Engineer: The target is a DUF3293 domain-containing protein: MHPAYFKTQFLTQELVELWPQEFVIVTAYATTGTQWPLEQNEAADRRLESELRVRGGWLMRLTGFSPSTGHAEPGWAFEMLFEEACDLGLRYLQDAIYHVTGDELSVSFCDDRRKQIPVGSFRERLHP

The starting nanobody, numbered sequentially along its chain, is: QLQLVESGGGLVQPGGSLRLSCEASGFTSGFNVMGWYRQAPGKQRELVAFIFRSGFLIYADSVKGRFTISRDNAKNTVYLQMNSLRPEDTAIYYCAAVQVTRSRSKYYWGKGTPVTVSS

Predicted structure:
Amino acid sequence: MHPAYFKTQFLTQELVELWPQEFVIVTAYATTGTQWPLEQNEAADRRLESELRVRGGWLMRLTGFSPSTGHAEPGWAFEMLFEEACDLGLRYLQDAIYHVTGDELSVSFCDDRRKQIPVGSFRERLHP
Amino acid sequence: QLQLVESGGGLVQPGGSLRLSCEASGFTSGFNVMGWYRQAPGKQRELVAFIFRSGFLIYADSVKGRFTISRDNAKNTVYLQMNSLRPEDTAIYYCAAVQVTRSRSKYYWGKGTPVTVSS
């Protein structure tokens, strides 16, 4: 697991008073080590947003920021079971997804190596 | 015209101090994150310090206790106070800033300001 996944911070435009007990964080942007044109990243992001809106439920924009690189990637926070979220990540060509239970943030590979690996407190990594 | 402009770099003796500034001009809104990274000759660019709009701070282990980051939101400016400077702090220091919108994230870098720590 790339060390950068454990240092990721999350940026939000909204103050959310009530977070679900369990949710996931997924980006549709190109994975670490792969570079797509901006249009391809944005198209993938729009497809993910559309799919999540059709599915319904709680959905929030959340951007992952990497202190190691200074890069920020738009993504989404939403309610979905861990196994289903890993399958979704694979369909969007992601190496990994984040999972949150209570305040515990974990990261997992999406493929057959999937396993919730503890990162730490989600709230300590969340910034308005 | 959108730009980040660094200043305050220069030549200083070991144990000395410098204060870097980075002013963002032409922007209509503030930044979620502002900060600094550096690149020494022959090395990869590395994190130095970042300050979030919330006040949360990130420092590289190599600079903790010696460097202090702060920001002035009214001036859209970030500062790096560098104390107890060592030869290994020699690098080009780059300002960085991140804006997050609902649809995308934008990030900006300055041209860099050189810092040399030598006797």

Analyst: All structures and binding changes here are computed predictions, not measurements.

Engineer: In the binder's CDR3, V100 rests against target L11 and T63 and makes a backbone hydrogen bond to Q13. True or false: V100->T is predicted to cost some binding.

Analyst: True, predicted binding falls, and the starting design remains the incumbent. The variant has no reliable pose. Threonine has nearly valine's shape, so the likely problem is its hydroxyl sitting in a nonpolar contact.

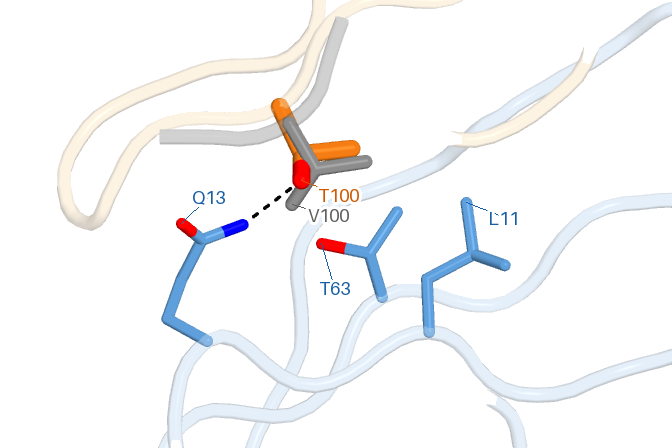
V100->T, with the old side chain gray, the new one orange, and target L11, Q13 and T63 blue. Each close-up shows one of several predicted models, with close polar atoms joined by dashes; a bond that most other predictions lack is treated as absent in the text.

Engineer: N32 in CDR1 grazes target L11, Q13 and P128. Does N32->G enhance predicted binding?

Analyst: No, it is essentially unaltered, so the incumbent stays. Glycine brushes only L11. Binder Y107 gains contact with target G70 while binder V33 and S105 lose some packing, perhaps an even trade.

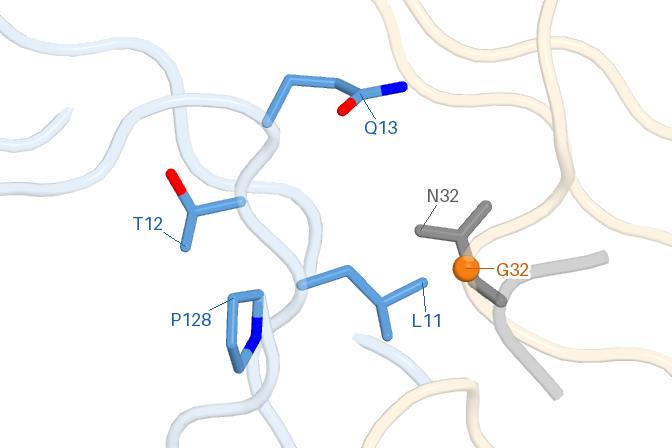
N32->G beside target L11, T12, Q13 and P128.

Engineer: F56 in CDR2 lies against target H127. Gain, loss or no change from F56->Y?

Analyst: No real change is predicted, and phenylalanine stays. Tyrosine meets H127 too, suggesting that the ring makes the contact and the hydroxyl adds little.

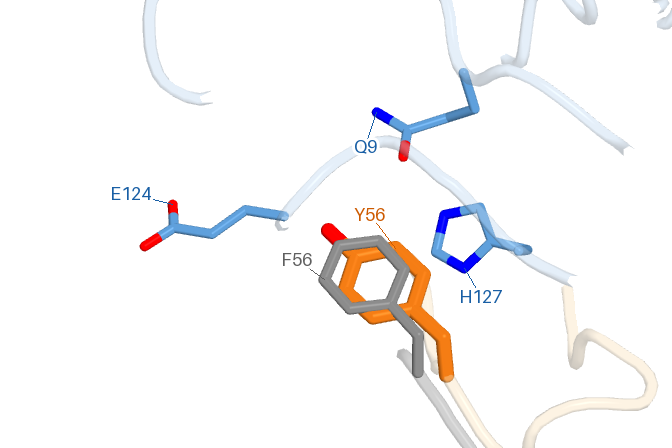
F56->Y near target Q9, E124 and H127.

Engineer: Binder R53 in CDR2 skims target P128, and S105 in CDR3 contacts target A72. Would R53->Q/S105->Y be expected to raise or lower binding relative to the incumbent?

Analyst: Lower it, most likely, so neither is kept. No dependable pose emerges. Tyrosine may be too bulky there, but this design cannot separate the mutations.

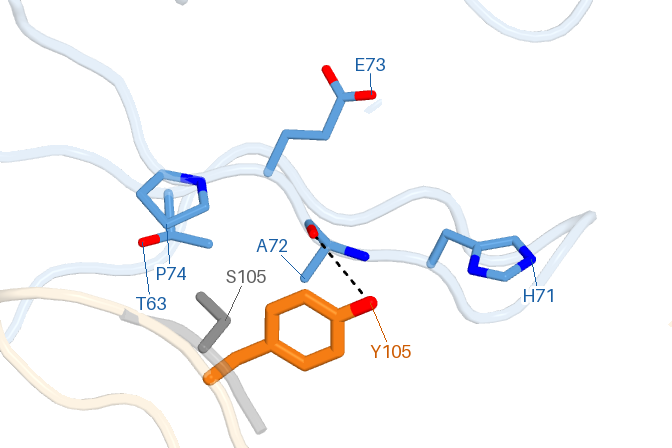
S105->Y with target T63 and H71 through P74.

Engineer: S103 in CDR3 makes a backbone hydrogen bond to target R61. True or false: S103->D weakens modelled binding.

Analyst: False; it gains predicted binding and becomes the incumbent. Aspartate only brushes target R61 and P74, while binder Y107 adds packing against target G70. A negative charge near R61 may help, though no salt bridge appears in this design.

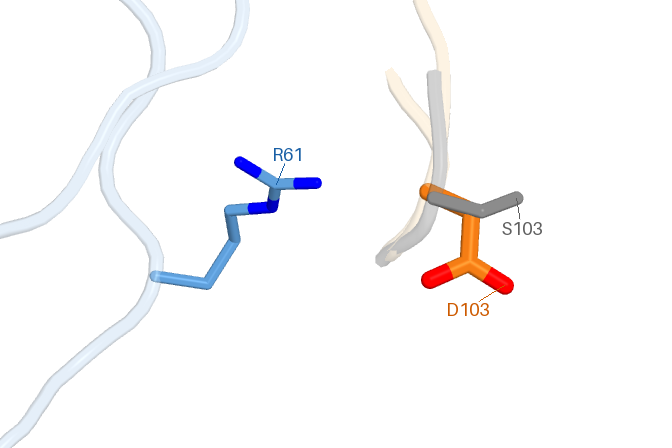
S103->D beside target R61.

Engineer: Binder N32 lightly touches target L11 and Q13. R102 in CDR3 has a backbone hydrogen bond to target R61 but lies near the target's like-charged R53. Does N32->F/R102->E enhance predicted binding?

Analyst: No, it is greatly diminished, and both are dropped. The binder cannot be placed with confidence. The bulky ring, the charge reversal or both could be responsible.

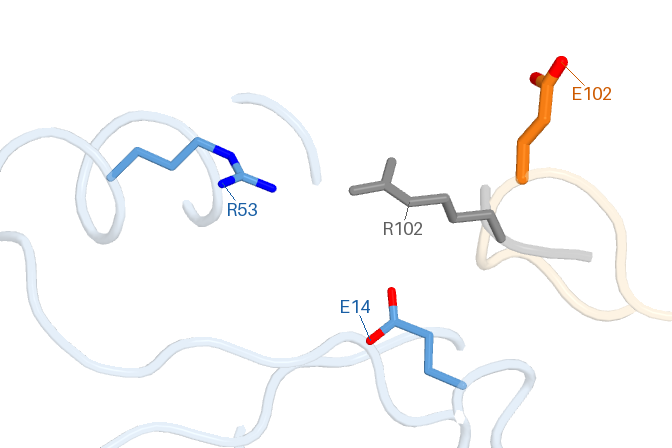
R102->E, laid onto the earlier design's pose, with target E14 and R53.

Engineer: Binder S105 sits against target A72. Gain, loss or no change from S105->K?

Analyst: A large predicted loss, so the incumbent stands. There is no trustworthy pose, but a long, charged side chain plausibly fits poorly in serine's space.

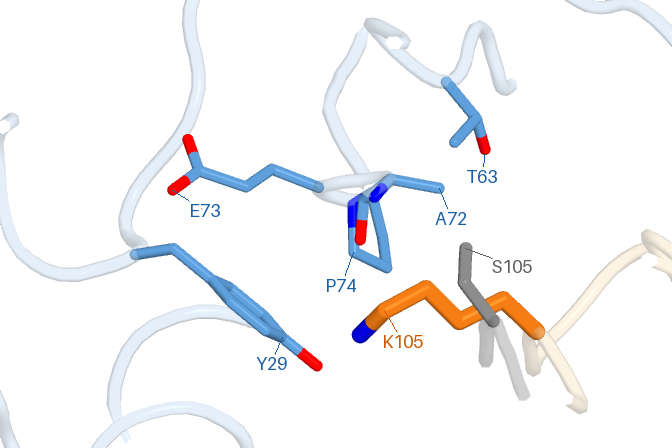
S105->K among target Y29, T63, A72, E73 and P74.

Engineer: F52 in CDR2 nestles among target Q9, L11, F65 and H127. Should F52->Q raise or lower predicted binding?

Analyst: Lower it sharply, so phenylalanine stays. The variant finds no convincing placement. Flexible, polar glutamine probably cannot replace a ring covering that partly hydrophobic patch.

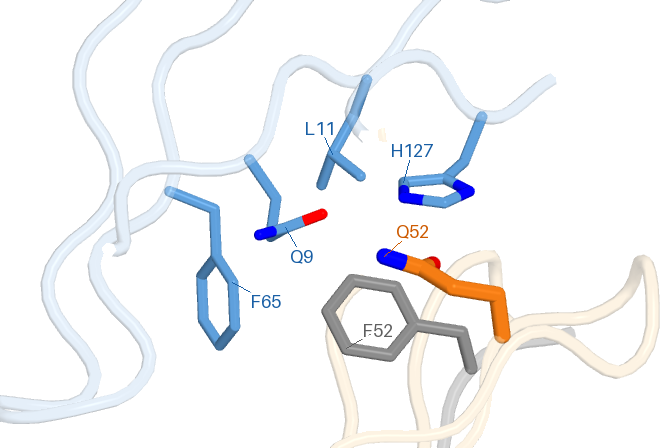
F52->Q with target Q9, L11, F65 and H127.

Engineer: Binder N32 still just reaches target L11 and Q13. True or false: N32->Q would cost predicted binding.

Analyst: False; modelled binding holds about level, and the incumbent stays. Glutamine packs against target L11 and hydrogen-bonds to the T12 backbone. However, binder framework residue Y37 loses its bond to the backbone of target P67, which may cancel the benefit.

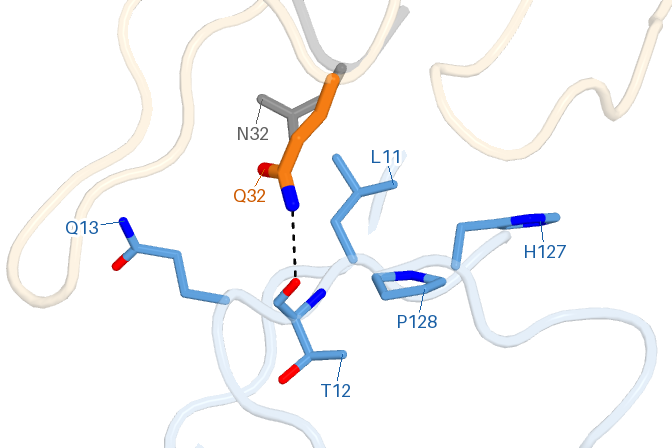
N32->Q near target L11, T12, Q13, H127 and P128.

Engineer: Y107 in CDR3 covers target G70, H71 and A72 and hydrogen-bonds to the A72 backbone. Is predicted binding enhanced by Y107->T?

Analyst: Yes, enhanced, and this is the new incumbent. Threonine bonds to the G70 backbone instead, while binder S54 loses its hydrogen bond to target H127. A shorter side chain may sit more comfortably along this strand, even with less contact.

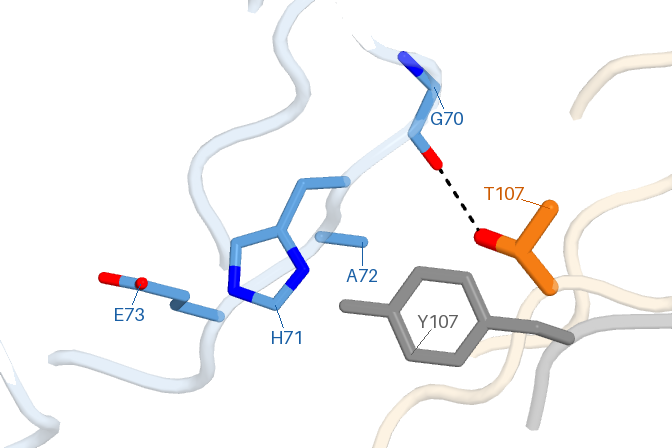
Y107->T along target G70 through E73.

Engineer: Binder S105 now meets target A72 and P74 and hydrogen-bonds to the A72 backbone. Gain, loss or no change from S105->Y alone?

Analyst: A large computed loss, so it is not kept. Tyrosine retains those contacts and reaches target Y29 and E73. But binder R102 loses its backbone bond to target R61, and binder R104 its salt bridge with target E42. Accommodating the ring probably displaces the neighbouring stretch of CDR3.

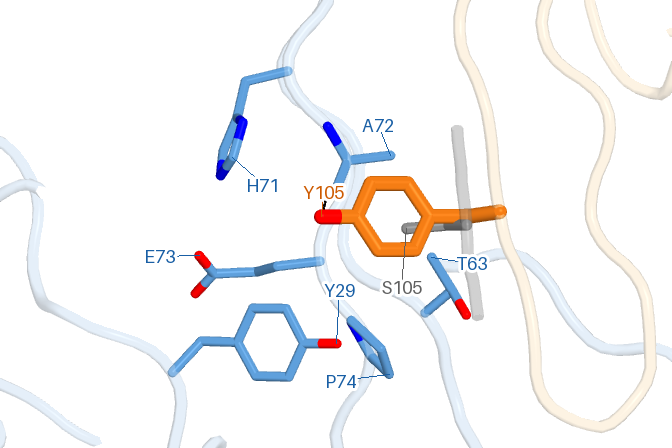
S105->Y among target Y29, T63 and H71 through P74.

Engineer: From that same serine against target A72 and P74, would S105->A be expected to raise or lower binding?

Analyst: Raise it, most likely, and the incumbent takes on alanine. It keeps the packing without the hydrogen bond, and binder D103 gains a salt bridge with target R61. Small size seems to matter more here than a hydroxyl.

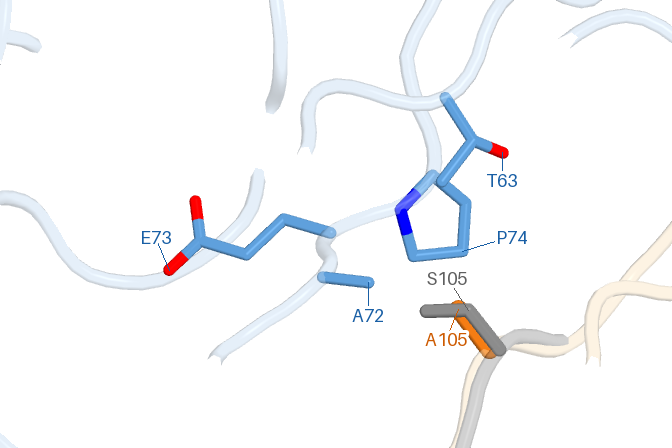
S105->A beside target T63, A72, E73 and P74.

Engineer: Binder R53 grazes target P128, and T101 in CDR3 grazes target Q13. True or false: R53->Q/T101->V costs predicted binding.

Analyst: True, by a wide margin, so both are dropped. The binder adopts a different pose, with neither new residue in steady contact. Both designs containing R53->Q do worse, but neither isolates it, and the faint original contacts do not explain this loss.

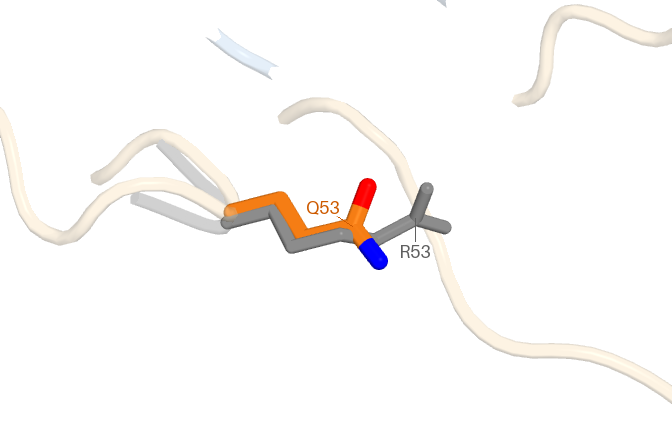
R53->Q, with the old binder laid onto the new pose and no target residue close enough to draw.

Engineer: In CDR2, F50 leans on target F65 and P67, and S54 on target P128. Does F50->L/S54->L enhance modelled binding?

Analyst: Yes, and the pair joins the incumbent. Both leucines keep those partners. Binder N32 gains packing on target P128 and a hydrogen bond to its backbone, and binder A105 reaches target T63. Meanwhile, binder V100 loses its backbone bond to target Q13, and binder D103 its salt bridge. The leucines may seat the binder better on these nonpolar residues, but neither can take sole credit.

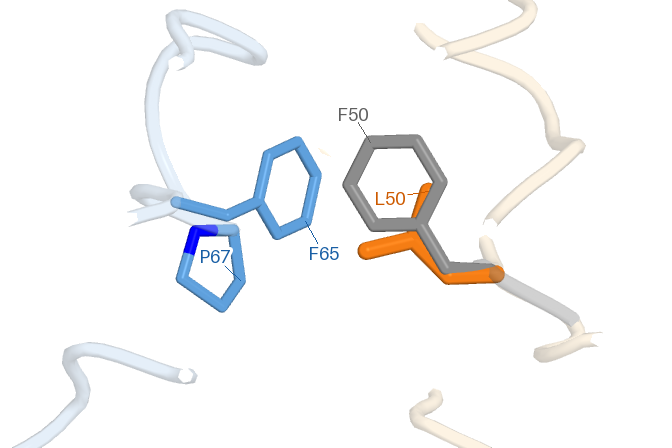
F50->L against target F65 and P67.

Engineer: Binder A105 touches target T63, A72 and P74. Gain, loss or no change from A105->S?

Analyst: No appreciable change is predicted, so alanine stays. Serine keeps the packing and hydrogen-bonds to T63, while binder R102 loses a salt bridge with target E49. Alanine's earlier advantage apparently depends on its surroundings.

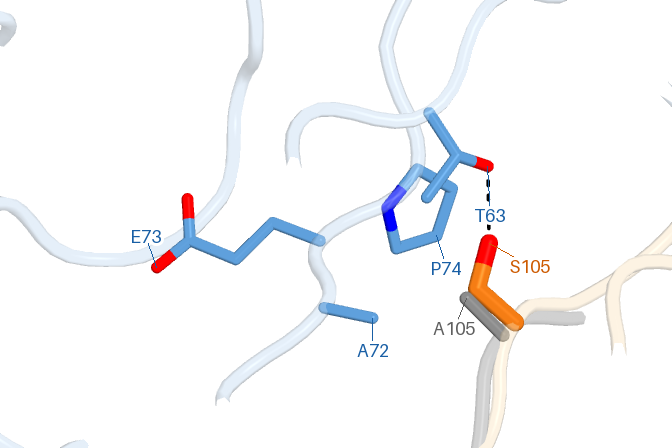
A105->S beside target T63, A72, E73 and P74.

Engineer: Binder T107 rests on target G70 and hydrogen-bonds to its backbone. Would T107->V be expected to raise or lower binding?

Analyst: Neither; predicted binding stays about the same, and threonine remains. Valine only skims target G70 and A72. That suggests threonine's advantage over tyrosine owes more to compactness than to its hydrogen bond.

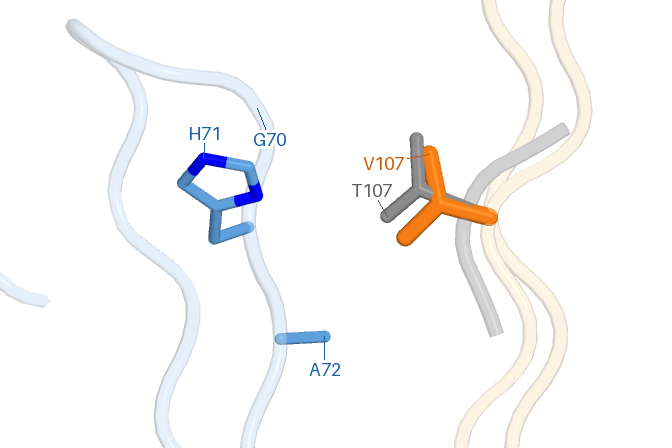
T107->V near target G70, H71 and A72.

Engineer: Which design is best overall?

Analyst: The one carrying F50->L/S54->L/S103->D/S105->A/Y107->T. It has a confidently modelled interface and is predicted to bind far better than the start: QLQLVESGGGLVQPGGSLRLSCEASGFTSGFNVMGWYRQAPGKQRELVALIFRLGFLIYADSVKGRFTISRDNAKNTVYLQMNSLRPEDTAIYYCAAVQVTRDRAKTYWGKGTPVTVSS

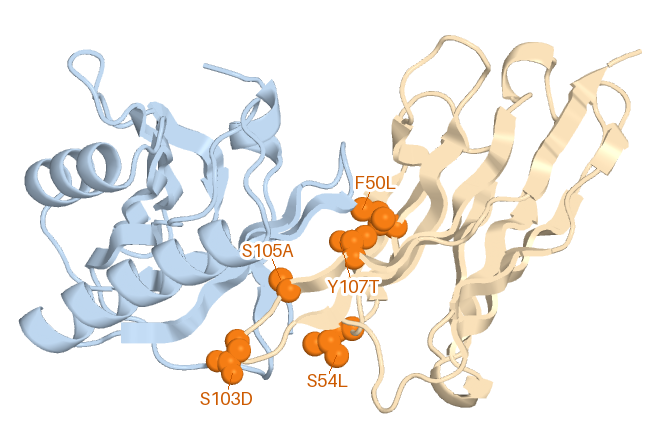
The final complex, with the target pale blue, the binder pale orange, and side chains that differ from the start as orange spheres.

Engineer: What does this target want from a binder?

Analyst: The predictions favor nonpolar cover around target L11, F65 and P67, especially the binder's aromatic F52 and compact V100, alongside V33, L47, I58 and V98. They favor leucines at binder positions 50 and 54 as a pair, and accept phenylalanine or tyrosine at 56.

Along target G70 to P74, they favor small binder residues: alanine or serine at 105, threonine or valine at 107. Aspartate is preferred to serine at 103, near target R61. Binder R102 and R104 form modelled salt bridges with target E49 and E42, though no design isolates either arginine.

They argue against polar replacements at binder positions 52 and 100, and against long or bulky side chains at 105, even when these add contacts. N32->F/R102->E and R53->Q/T101->V are also disfavored, with the blame within each pair unresolved.